User: The target is Peptidase P60: MYRKLLLSLLTLLLAACSSTPEPPPAPRQSSAFDGFYQQWRGVPYRMGGASRAGLDCSAFTQLAYSQVLGFNLPRTTESQASIGKPVDRYRLQHGDLVFFKTGWQQYHVGVYTGAGEFIHASTSKGVIRSRLDNVYWNSRYWQARRVTQ

The starting nanobody, numbered sequentially like the target, is: EVQLVESGGGLVKPGGSLRLSCAASGFTFSNYDMAWFRQAPGKEREFVSAILWNGFTDYADSVKGRFTISRDNAKNSLYLQMNSLRAEDTAVYYCAARNGYDGPTSTVRTPDYWGQGTLVTVSS

Co-folded model of the target and the binder:
């Protein structure tokens, strides 16, 4: 009798004390952009390209928006950078376009996927997921745009 | 009226140094991407270096490690420190500006404003 009550009390104490001070990482909040990324990861970069043989950064975002949202982005990074509403870097949401200046006449774009990450066609690595706080991308960050509400 | 006025050009021996300045007026300097271009006799104008509104710097391969671009937003001034000068650096150097916050230009990748240029001659 007392040993069963002690085990029950210990189980309750362990259950009460087993609440973690940090919840387990939330399951990755799936979005259709993550599915799009899995289909296209590793596709090489090609300037002016728009296919699985190769694509550039604005073709990648164009295909992502077309396939995921049914929304037609303009073809060029420069044109994409002027549509929608400006978004503060600290208020980014899944699906926002993130833009970089990689040189005087060189622009780059990707799709924000949450948790400080974005998907894009990298000139050196093809379609990859990268971090905004990476030294290279952080120093080149320009702006963000929210195209759909 | 927008003005970009370059200074600091002159004659220098190979291996020497010069510091170019560009005084800007007529626009909100801190909102602009600033750049240096140069044009040697008989050649097209070429990009040398840029410093964007957010401080990111870019250099042509031919000047990396020898030239340093900087800006002083309080003085509305752009600078180019040129070290280890070579004969091939002989050119007219131009200050250039474009709005860093405007959306992309649809067709033109040229600066909004140009200075008149300052001559740099590297010769024995």
């Amino acid at each position: 009798m007392y040993r069963k009550l002690l085990l029950s009390l210990l189980t309750l104490l362990l259950a009460a004390c087993s609440s973690t001070p940090e919840p387990p990482p939330a399951p990755r909040q799936s979005s259709a952009f993550d599915g799009f990324y899995q289909q296209w990861r590793g596709v090489p970069y090609r300037m002016g390209g728009a296919s699985r043989a190769g694509l550039d950064c604005s073709a990648f975002t164009q295909l992502a928006y077309s396939q995921v949202l049914g929304f037609n982005l303009p073809r060029t990074t420069e044109s994409q950078a002027s549509i929608g509403k400006p978004v503060d870097r600290y208020r980014l949401q899944h699906g926002d376009l993130v833009f970089f200046k990689t040189g005087w006449q060189q622009y780059h774009v990707g799709v924000y996927t949450g948790a400080g990450e974005f998907i894009h066609a990298s000139t050196s690595k093809g379609v990859i997921r990268s971090r905004l706080d990476n030294v290279y991308w952080n120093s080149r960050y320009w702006q963000a745009r929210r195209v759909t509400q | 009226e927008v003005q970009l006025v370059e200074s600091g050009g002159g004659l220098v021996k190979p291996g020497g140094s010069l510091r170019l300045s560009c005084a800007a007026s007529g626009f909100t300097f801190s909102n602009y991407d600033m750049a240096w271009f140069r044009q040697a006799p008989g050649k097209e104008r070429e990009f040398v270096s840029a410093i964007l509104w957010n401080g990111f710097t870019d250099y042509a391969d031919s000047v990396k490690g020898r030239f340093t671009i900087s800006r002083d937003n309080a003085k509305n001034s752009l600078y180019l420190q040129m070290n280890s000068l070579r004969a091939e650096d002989t050119a007219v150097y131009y200050c250039a500006a474009r709005n860093g916050y405007d959306g992309p230009t649809s067709t033109v990748r040229t600066p909004d404003y140009w200075g008149q240029g300052t001559l740099v001659t590297v010769s024995s």

Model: All the structures and binding effects described here are computed, not measured.

User: What does W53F do in the binder's CDR2?

Model: W53 has no contacts to go by, since the starting design cannot be placed reliably on the target. The variant is about level with the start by the score. Its placement is just as uncertain, and the start remains the reference.

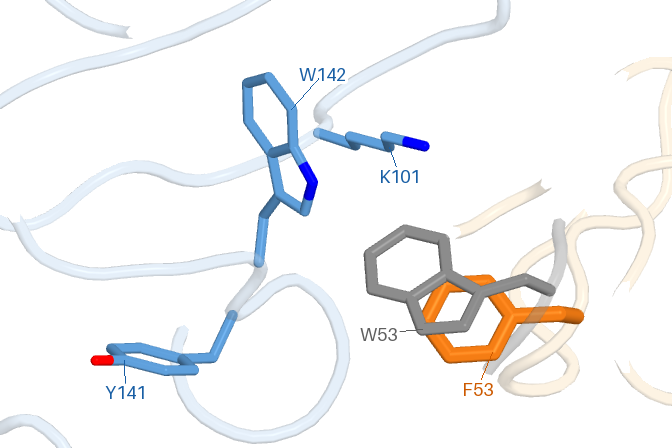
W53F is shown with target K101, Y141 and W142, with the old side chain gray, the new one orange and target residues blue. Each close-up shows one of several predicted models, with close polar atoms joined by dashes; the description keeps to bonds found in a majority of the models.

User: What about D102T in CDR3?

Model: The partners of D102 are likewise unknown. This swap is favored by the calculation, and the variant becomes the reference. The binder now takes a defined pose, yet T102 makes no consistent contact with the target. Removing a negative charge may help indirectly, but the contacts do not explain the gain.

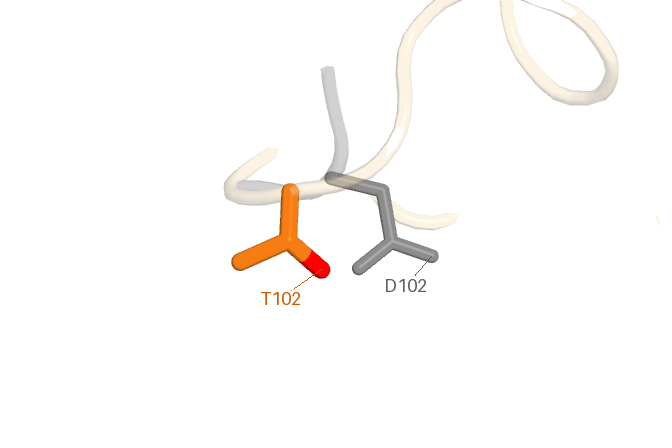
D102T is shown with the old binder laid onto the new pose and no target residue near enough to draw.

User: And F56Y in CDR2?

Model: F56 rests against target T102 and R140. With tyrosine there, the binder is predicted to bind more weakly. It no longer has a dependable pose, so the cause is uncertain, though the added hydroxyl may be hard to accommodate.

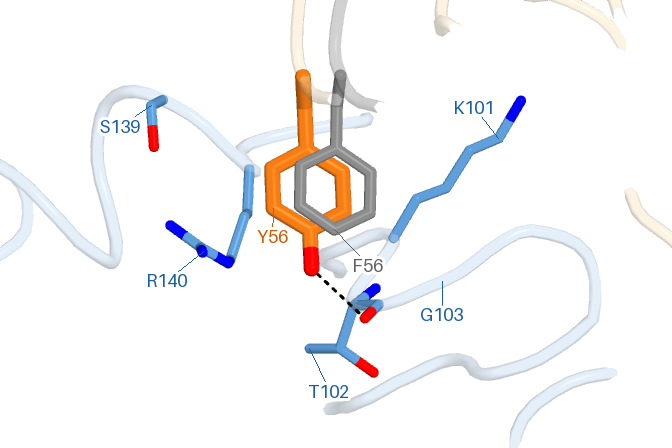
F56Y is shown with target K101, T102, G103, S139 and R140.

User: How does F56L+R98Q fare?

Model: F56 lies against target T102 and R140. R98, in CDR3, contacts target W104 and hydrogen-bonds to its backbone and to Y107, but sits near the positive charge of K101. The pair is strongly favored by the calculation and joins D102T in the reference.

L56 keeps the R140 contact, while Q98 lies against target W104 and Q105 and hydrogen-bonds to Q105 and Y107. Elsewhere, binder L52 meets target G103, and binder P104 leaves target W142. Neutral glutamine plausibly relieves the repulsion while still offering hydrogen bonds, but neither swap can be credited alone.

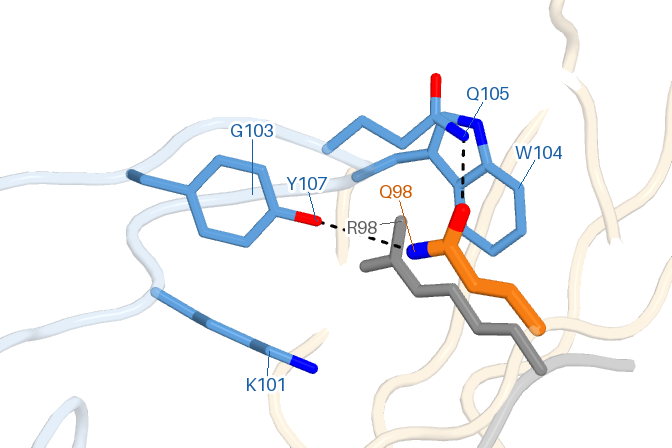
R98Q is shown with target K101, G103, W104, Q105 and Y107.

User: What happens with W53Y?

Model: In the reference, W53 leans on target K101 and W142. Predicted affinity is essentially unchanged, so tryptophan stays. Y53 only grazes those residues, which suggests that close packing here adds little.

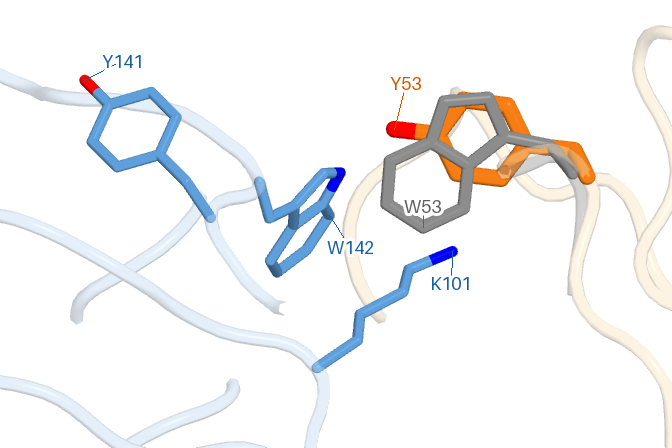
W53Y is shown with target K101, Y141 and W142.

User: What about D58M in CDR2?

Model: D58 sits against G103 of the target and hydrogen-bonds to the backbone of its W104. The swap is expected to reduce affinity. M58 touches both residues but loses the hydrogen bond. Binder L52 also parts from G103, and binder R109 loses a backbone hydrogen bond with target Q105. Aspartate probably holds this stretch of the target in a way that nonpolar contact cannot.

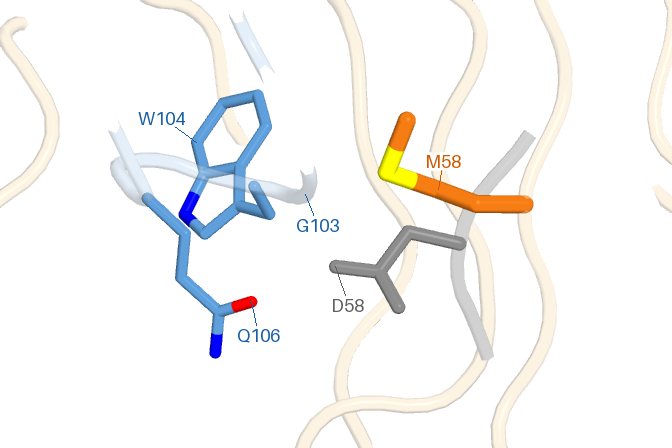
D58M is shown with target G103, W104 and Q106.

User: And M34K in CDR1?

Model: M34 only brushes target W104. The calculation has no real preference, and the reference stands. K34 is equally peripheral, which likely explains the tolerance. Binder P104 gains contact with target W142, while binder R109 loses its hydrogen bond to the backbone of target Q105.

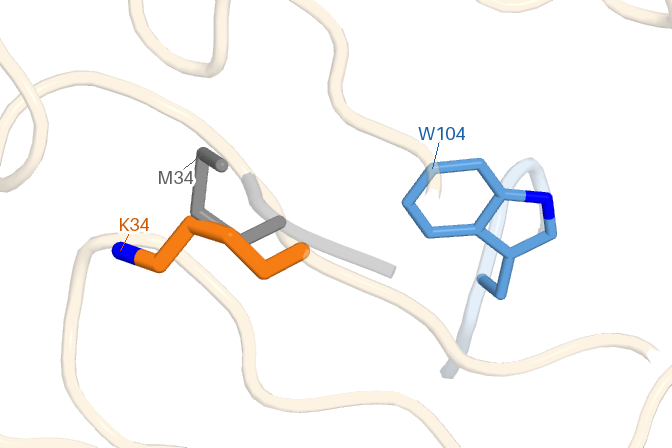
M34K is shown with target W104.

User: What does S106A do in CDR3?

Model: S106 has no lasting contact with the target. The variant is predicted to bind about as well as the reference and is not kept. A106 finds no steady partner either, so the hydroxyl seems dispensable.

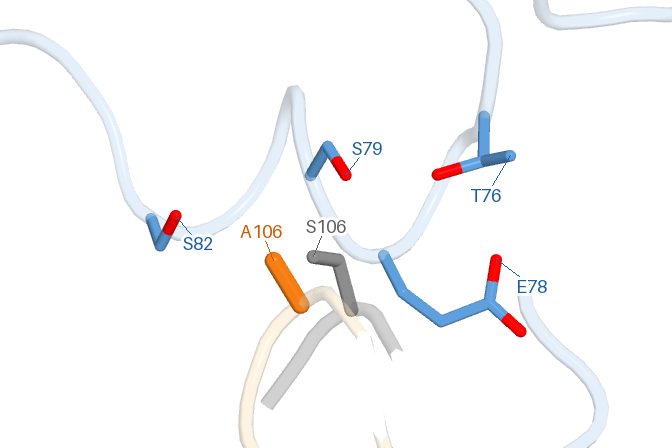
S106A is shown with target T76, E78, S79 and S82.

User: How about L56H?

Model: L56 rests on R140, in a helix of the target. Histidine is inferior by the score, although it keeps that contact and adds a hydrogen bond to R140. One reading, consistent with F56Y, is that this position prefers a nonpolar side chain, and that the new bond does not repay the cost of stripping water from a polar ring.

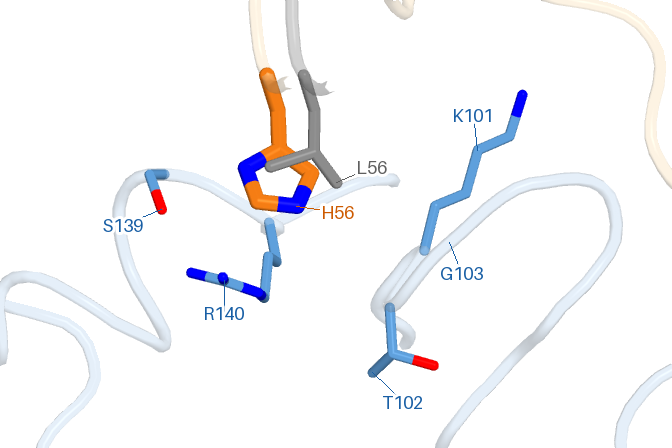
L56H is shown with target K101, T102, G103, S139 and R140.

User: What comes of L52Y+N54Q in CDR2?

Model: L52 fits against target K101 and G103, and N54 hydrogen-bonds to the backbone of target S139. This variant is predicted to bind far more weakly, and no reliable pose emerges. Tyrosine may crowd the target strand, or the longer glutamine may misplace its amide, but the two effects cannot be separated.

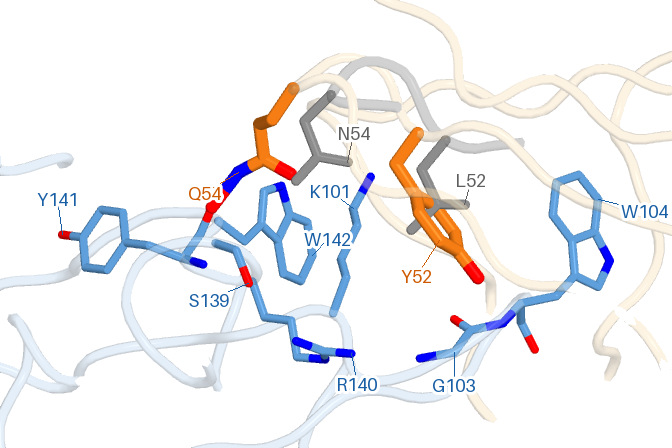
L52Y+N54Q is shown with target residues including K101, G103, S139 and R140.

User: And G100A in CDR3?

Model: G100 hydrogen-bonds through its backbone to target K101. Alanine is expected to enhance affinity, and it is carried into the reference. The A100 backbone keeps that bond and adds one to target W142. Alanine is less flexible than glycine, so it may steady the loop in a shape that serves both partners.

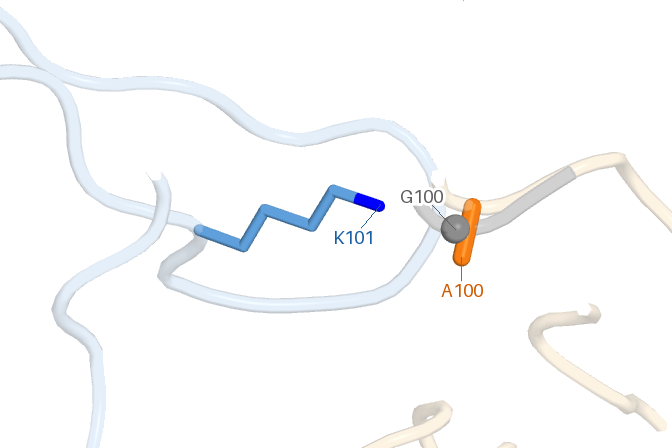
G100A is shown with target K101.

User: What does L56G do?

Model: L56 still lies against target R140. The calculation strongly disfavors glycine, which scarcely reaches target S139 and R140. Binder T57 gains a backbone hydrogen bond to R140, but binder L52, A100 and R109 lose their respective links to target G103, W142 and E78. Leucine's bulk therefore seems to help seat the binder well beyond its own contact.

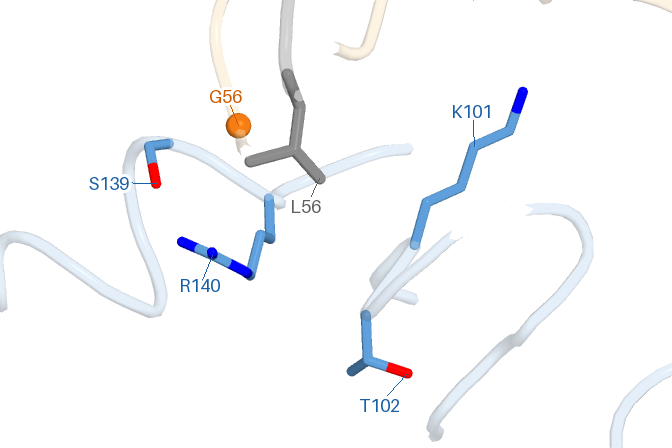
L56G is shown with target K101, T102, S139 and R140.

User: What about R109L in CDR3?

Model: R109 forms a salt bridge with target E78, and it lies along target Q105 and hydrogen-bonds to that residue's backbone. By the score, the variant is inferior. L109 still touches Q105, but leucine can supply neither the charge nor the side-chain hydrogen bond, which probably accounts for the loss.

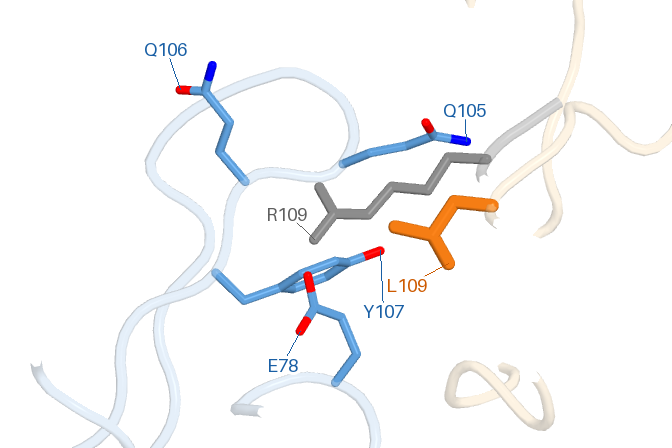
R109L is shown with target E78, Q105, Q106 and Y107.

User: How does Q98N compare?

Model: In the current reference, Q98 contacts target W104 and hydrogen-bonds to Q105. Weaker binding is predicted for the variant. N98 retains the W104 contact without the hydrogen bond, and binder P104 comes away from target Y107. Being one methylene shorter, asparagine likely cannot bring its amide to Q105.

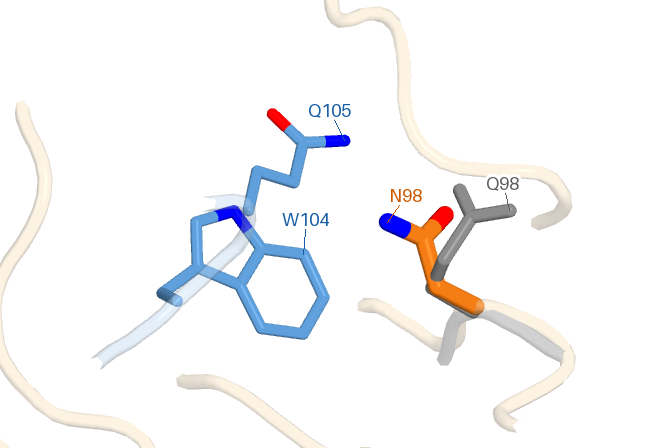
Q98N is shown with target W104 and Q105.

User: And D33I in CDR1?

Model: D33 makes a salt bridge with target K101 and sits against W104. The swap is expected to reduce affinity sharply. The variant cannot be positioned with confidence, so its contacts are unknown. A likely cause is that isoleucine leaves K101 without its countercharge.

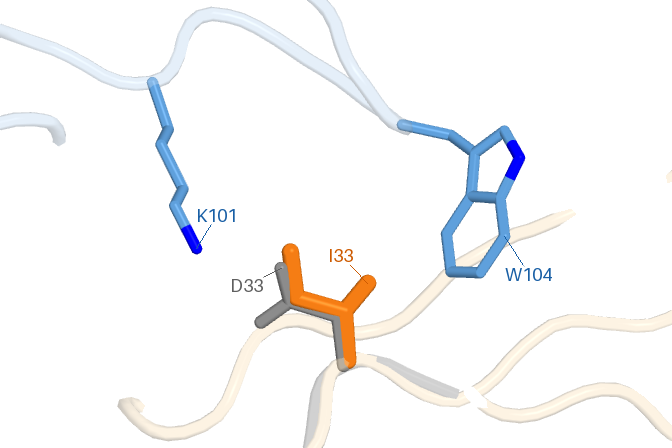
D33I is shown with target K101 and W104, with the variant laid onto the earlier design's pose.

User: Which design ranks highest overall?

Model: It is the one carrying F56L+R98Q+G100A+D102T: EVQLVESGGGLVKPGGSLRLSCAASGFTFSNYDMAWFRQAPGKEREFVSAILWNGLTDYADSVKGRFTISRDNAKNSLYLQMNSLRAEDTAVYYCAAQNAYTGPTSTVRTPDYWGQGTLVTVSS

It is predicted to bind far more tightly than the start, although confidence in the modelled interface is only moderate.

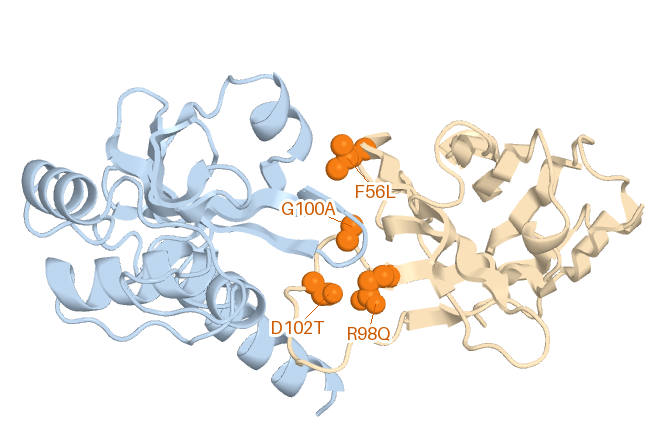
The whole final complex is shown with the target pale blue, the binder pale orange and the side chains that differ from the start as orange spheres.

User: What does this target want from a binder?

Model: The predictions favor a binder that surrounds the target's loop residue W104 and complements the charge of nearby K101. Binder D33, A35, A50, Q98 and P111 enclose W104 along with framework residues F37 and F47, though of these only positions 33 and 98 are probed by swaps.

Around that core, they favor specific polar partners on the binder: aspartate at 33 for K101, aspartate at 58 for the W104 backbone, a neutral amide at 98 long enough to reach Q105, and arginine at 109 for E78. They also favor a nonpolar side chain such as leucine at 56 against R140, alanine over glycine at 100, and, for unclear reasons, threonine over aspartate at 102. Positions 34, 53 and 106 tolerate the swaps tried.

The calculation argues against hydrophobic replacements at 33, 58 and 109, a polar ring or glycine at 56, and enlarging 52 and 54 together. At 98 it disfavors a shorter amide and, less certainly, a positive charge beside target K101.